Designing a helical minibinder against a bacterial thioredoxin

The thioredoxin of Negativicoccus succinicivorans poses a problem of mixed chemistry. The site considered here combines tryptophan and methionine side chains with acidic residues and stretches of accessible backbone. A binder must cover the nonpolar groups without stranding the polar ones, which lose their hydrogen bonds to water on burial.

The target sequence is MANITEITTAQEFESEVKSEKGAVLVDFWASWCGPCKMITPVVDKLAEEYAGKIKVVKVNVDEGGDLAGQMDVMGVPSLIFFQNGEEVKRIVGNRPDELKAAFAEYAK

The starting binder sequence is SRIERAARRLRRFIRELGDYSEEELENLVDLFESYAKAYDGEEGAEHHLRHFMRVLEYNARERRARR

In the starting complex, the binder's second and third helices gather around the target's M74, while the loop between them and the start of the third helix meet the target's W32. Further along, the third helix crosses the target helix spanning G65 to Q70. All structures, and the effect of every edit, are computed by prediction rather than measured. Each step edits the binder and is compared with the working design, the best one up to that point.

The first step pairs L28→R in the second helix with N59→R in the third, and is flagged as probably binding more tightly than the start. Position 28 only grazes the target's M74 before and after. N59 scarcely reaches the target, whereas R59 hydrogen-bonds to the backbone of the target's G69 and Q70, plausibly because a long donor suits the free carbonyls at a helix end. The binder's H51 also gains a bond to the backbone of target M74, and V55 now meets target A68. Neither edit can be credited alone, and both are carried forward.

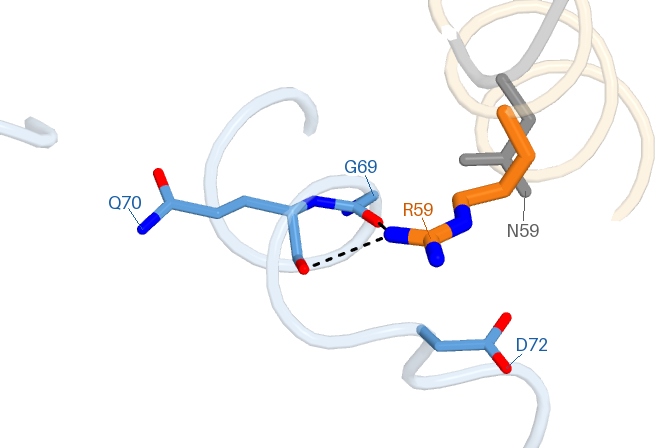
N59→R beside target G69, Q70 and D72, with the old side chain in gray, the new one in orange and target residues in blue. Here and below, any dashes link polar atoms that lie close in one sampled model; the text goes by what most predictions agree on, which may be fewer bonds.

Y35→F in the second helix and Y58→M in the third together make the binder presumably inferior to the working design in predicted binding. F35 stays against the target's G75 and V92 but leaves M74, and M58 keeps the target's D66 and G69 but leaves Q70. The contacts just gained by H51 and V55 also disappear, although R59 finds a salt bridge with target D72. Thinner coverage may explain the loss, and both tyrosines stay.

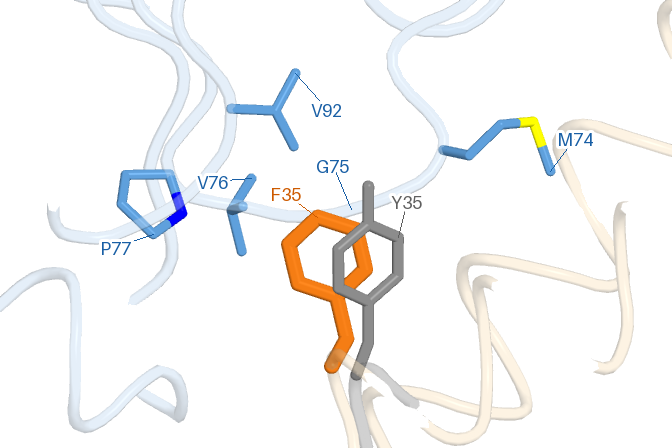
Y35→F beside target M74, G75 and V92.

It seems from the prediction that L31→G in the second helix, combined with V55→F in the third, is highly unfavorable to binding. Both original residues rest on the target's M74, and V55 also fits against A68 and G69. The variant cannot be placed on the target with confidence, so its contacts are unknown. Glycine may weaken the helix and uncover the methionine, or phenylalanine may be too bulky for so close an approach. The pair is discarded.

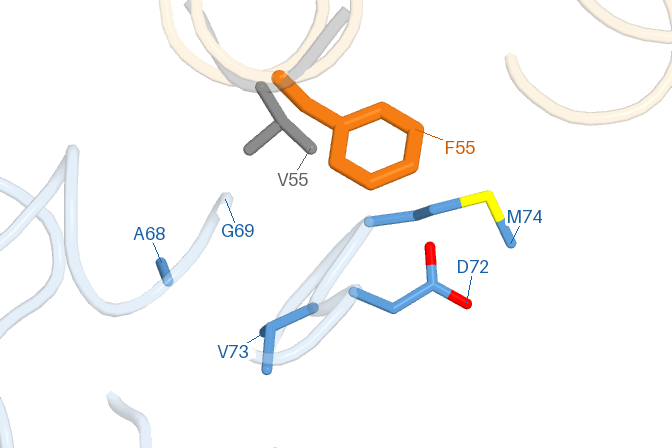
V55→F beside target A68, G69 and M74.

The double edit G44→A and H47→K, near the start of the third helix, is predicted to help binding. G44 has no lasting contact, while A44 just brushes the target's W32, and lysine lies against that tryptophan as histidine did. So small a difference in contacts explains little, though alanine may steady the helix better than glycine. Both edits join the working design.

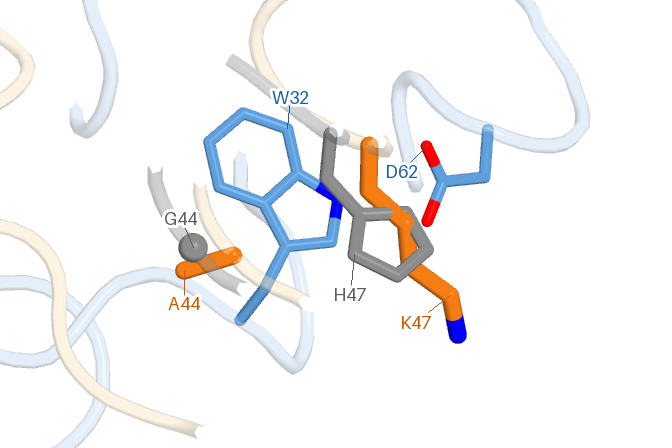
H47→K and G44→A beside target W32 and D62.

K47→R comes out as probably indistinguishable from the working design in predicted binding. Arginine remains on the target's W32 and adds a salt bridge with D62. Meanwhile the binder's R54 loses its bond to the backbone of that aspartate, and its R61 loses a salt bridge with target D66. The polar gains and losses may simply cancel, and K47 is retained.

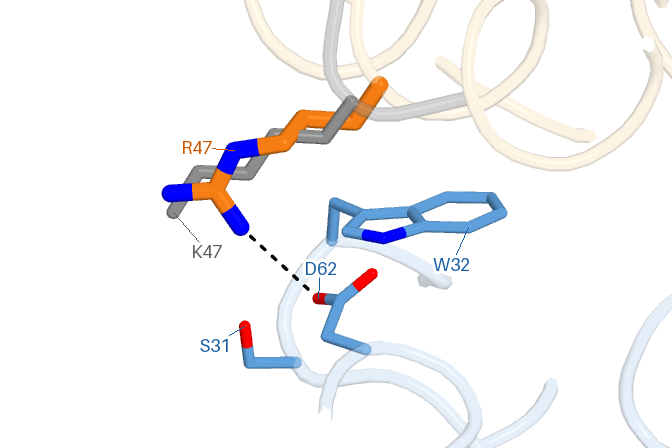
K47→R beside target W32 and D62.

In terms of binding the target, Y39→L in the loop with K47→A is expected to leave the binder inferior to the working design. Y39 lies against the target's W32, C33, P35 and V76 and hydrogen-bonds to the backbone of V76. Leucine, shorter and without a hydroxyl, keeps only W32, while A47 still touches that ring. The lost tyrosine contacts are the likelier cause, though the edits are not separated, and neither is kept.

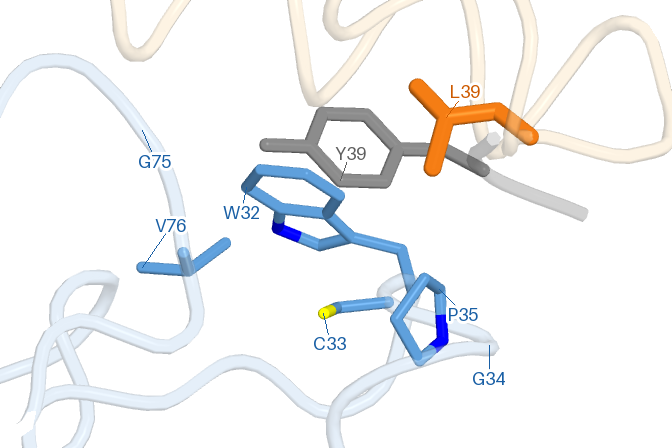
Y39→L beside target W32, C33, P35 and V76.

Y35→F together with V55→L appears strongly unfavorable to predicted binding. Here F35 preserves the tyrosine's contacts with the target's M74, G75 and V92. L55 exchanges target A68 for V73, and the binder's R59 loses its bond to target Q70. These shifts are modest for so large a loss, but both enlargements of V55 accompany severe declines, which suggests limited room there. The missing hydroxyl at position 35 may also contribute, and the working design stands.

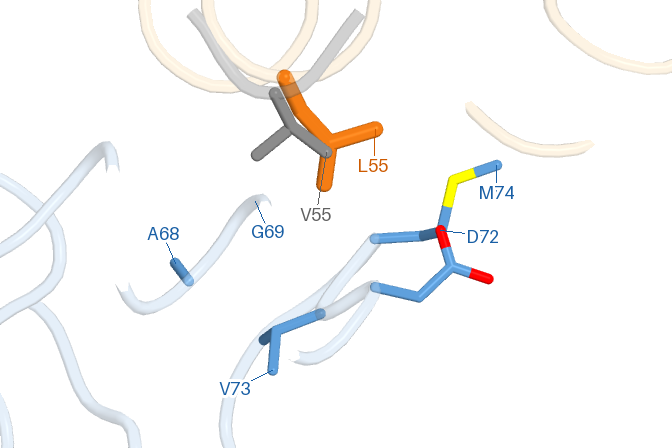
V55→L beside target A68, G69, V73 and M74.

The loop edit D40→S is predicted to hurt binding severely. D40 makes no persistent contact with the target, whereas S40 settles against the target's W32. The neighboring binder residue Y39, however, loses the target's W32 and C33 along with its hydrogen bond to V76. Since this edit is made alone, the aspartate evidently matters, probably by holding the loop in a shape that presents the tyrosine. D40 stays.

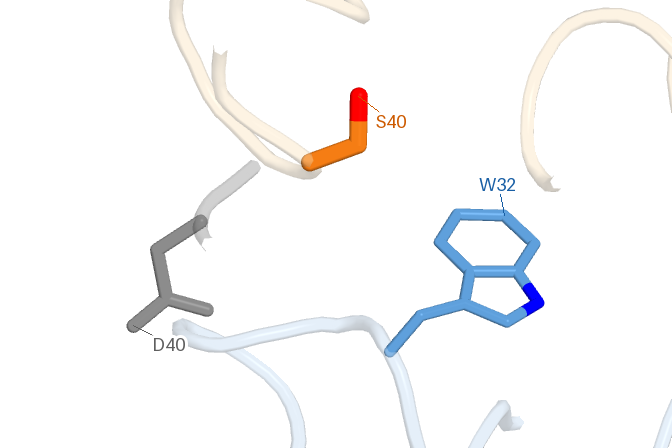
D40→S beside target W32, with the old binder laid onto the new pose.

The third-helix pair F52→W and Y58→L is flagged as probably binding more loosely than the working design. W52 remains on the target's M74 and adds a hydrogen bond to its backbone, but the binder's L31 loses that methionine and V55 loses target A68. L58 keeps only target G69, giving up D66 and Q70. Crowding by the indole and reduced coverage by the leucine are both plausible causes, and the pair is set aside.

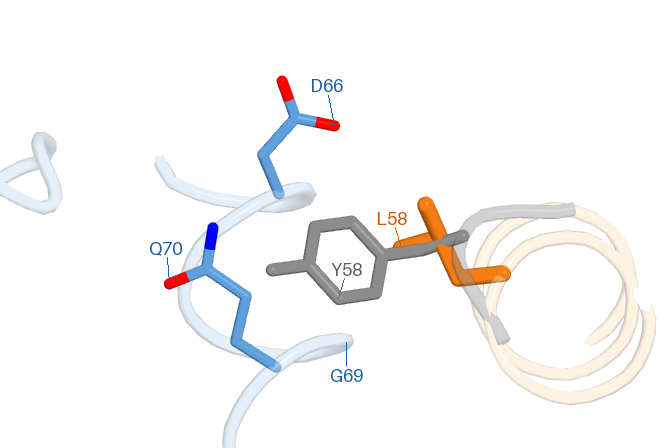
Y58→L beside target D66, G69 and Q70.

H48→F, also in the third helix, makes the binder presumably superior to the working design in predicted affinity. Both rings lie against the target's W32, and no new contact appears; the binder's R54 even loses its bond to the backbone of target D62. The likely benefit is chemical, since a nonpolar ring is cheaper to bury against tryptophan than a polar imidazole. F48 is carried forward.

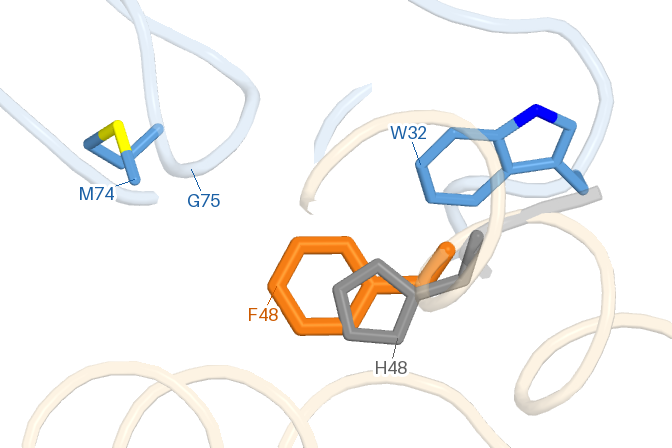
H48→F beside target W32, M74 and G75.

It seems that R2→M, placed in the first helix of the working design, is inconsequential for predicted binding. Neither residue engages the target, so removing this charge has little to act on. R2 remains.

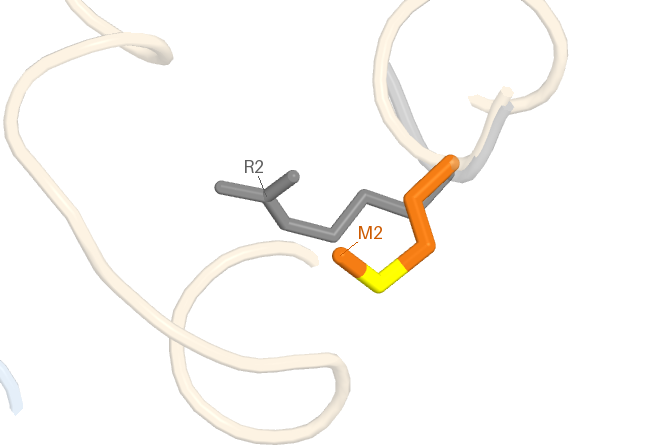
R2→M, with no target residue close enough to be drawn.

The combination of A44→T and K47→R is computed to hurt binding. T44 grazes the target's W32 as alanine did, and R47 lies on it as lysine did, so the contacts offer no explanation. Because K47→R alone was neutral before F48 arrived, suspicion falls on threonine, whose branched side chain is less suited to a helix. Neither edit is adopted.

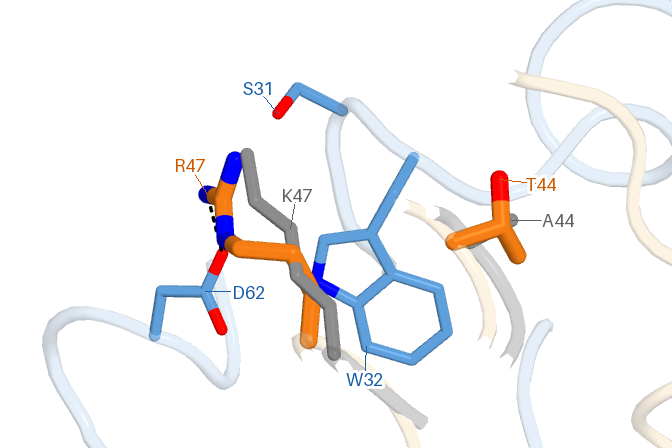
K47→R and A44→T beside target W32 and D62.

K37→R in the second helix is probably indistinguishable from the working design in modelled binding. The charge is conserved and neither side chain holds a contact with the target. The lysine is left in place.

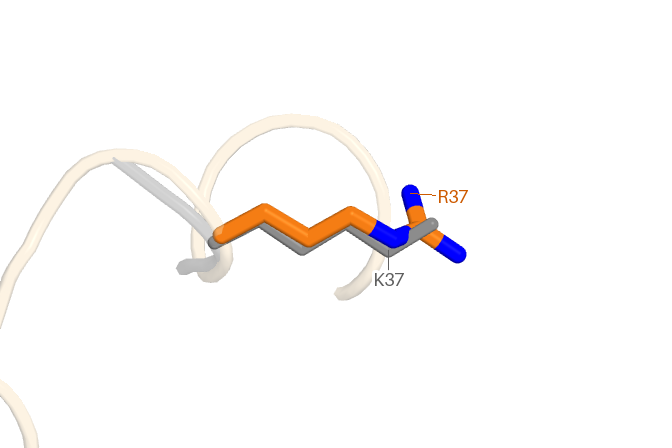
K37→R, with no target residue near enough to be shown.

For binding the target, R59→K is expected to leave the binder on par with the working design. The hydrogen bonds to the backbone of the target's G69 and Q70 give way to glancing contacts with those residues and D72. Those bonds therefore seem dispensable, and a long positive side chain near the aspartate may suffice. R59 is retained.

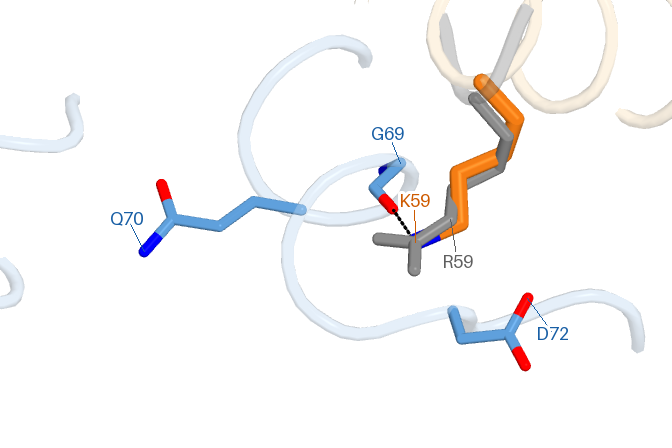
R59→K beside target G69, Q70 and D72.

R54→G with L56→A, both in the third helix, appears inconsequential for predicted binding. The binder gives up R54's contact with target G65 and salt bridge with D66, and both positions 55 and 56 leave target M74. In exchange, its R28 closes on the target's M74 and forms a salt bridge with D72, while A44 sits more firmly on W32. This compensation may explain the tolerance, and the working design is unchanged.

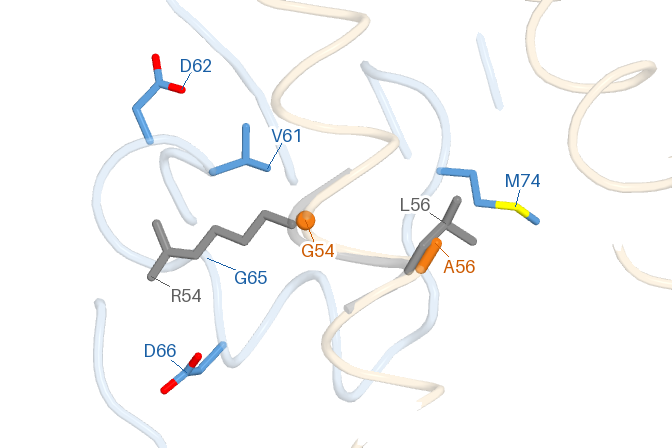
R54→G and L56→A beside target G65, D66 and M74.

The double edit A44→E and H51→F is predicted to hurt binding. E44 reaches the target's W32 and C33 and hydrogen-bonds to the backbone of G34. F51 keeps the target's W32 and V61 and spreads onto A68 and M74, but cannot make histidine's hydrogen bond to the backbone of V73. Leaving that backbone unpartnered, or partly burying the glutamate, could outweigh the added contact. Both edits are dropped.

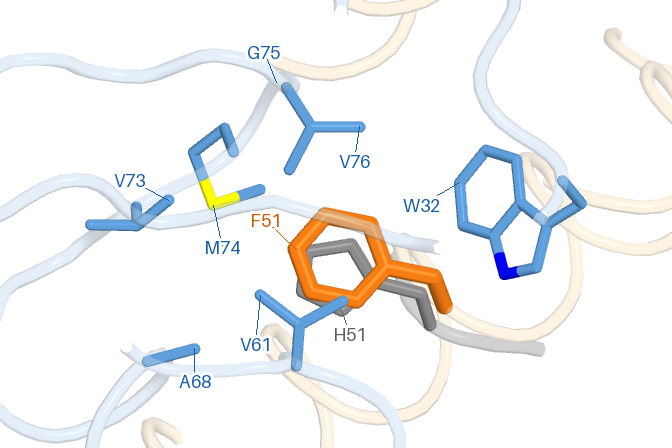
H51→F beside target W32, V61, A68, V73 and M74.

K47→H, which restores the starting residue, is flagged as probably binding no differently from the working design. Histidine lies on the target's W32 just as lysine does. This hints that A44 supplied the earlier gain from G44→A and H47→K, although F48 has since altered the surroundings. K47 stays.

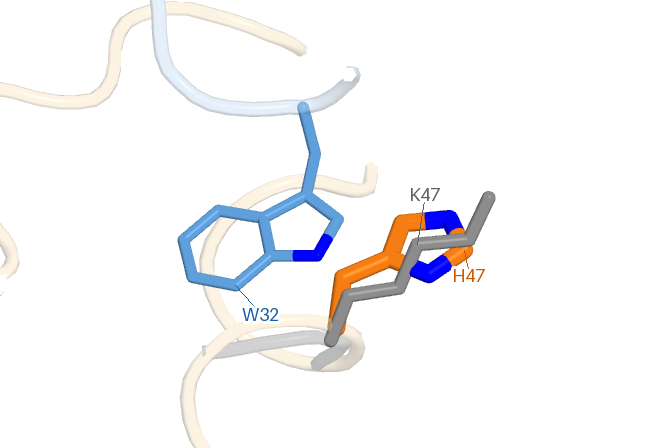
K47→H beside target W32.

The best design overall thus carries L28→R, G44→A, H47→K, H48→F and N59→R. It is predicted to bind far better than the start, with a confidently modelled interface.

Its sequence is SRIERAARRLRRFIRELGDYSEEELENRVDLFESYAKAYDGEEAAEKFLRHFMRVLEYRARERRARR

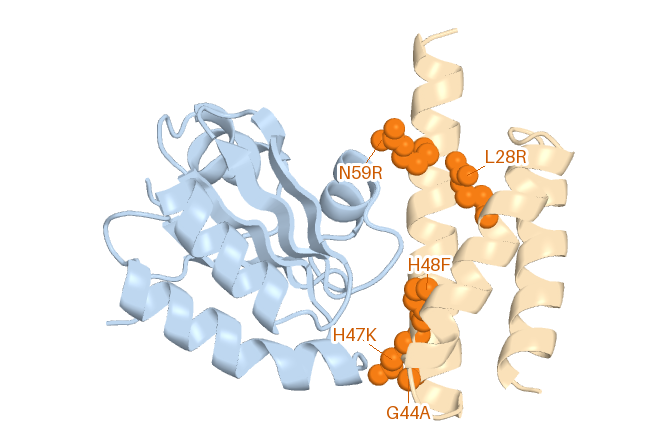
The final complex, with the target in pale blue, the binder in pale orange and side chains that differ from the start as orange spheres.

The predictions favor a binder that covers the target's W32 and M74 while satisfying the backbone nearby. Around W32, they favor a nonpolar ring at binder position 48, alanine at 44, and tyrosine at 39 reaching the backbone of target V76, apparently supported by D40. Position 47 accepts lysine, arginine or histidine. Around target M74, they favor keeping the binder's L31, Y35, F52 and compact V55, with H51 bonding to the backbone of target V73, though the evidence for each comes from paired edits. Along the target helix, a broad tyrosine at binder position 58 and arginine or lysine at 59 appear suitable, while positions 54 and 56 are forgiving. The changes to avoid are those that seem to crowd position 55, trim the interface tyrosines or disturb the loop, even when they bring a new contact.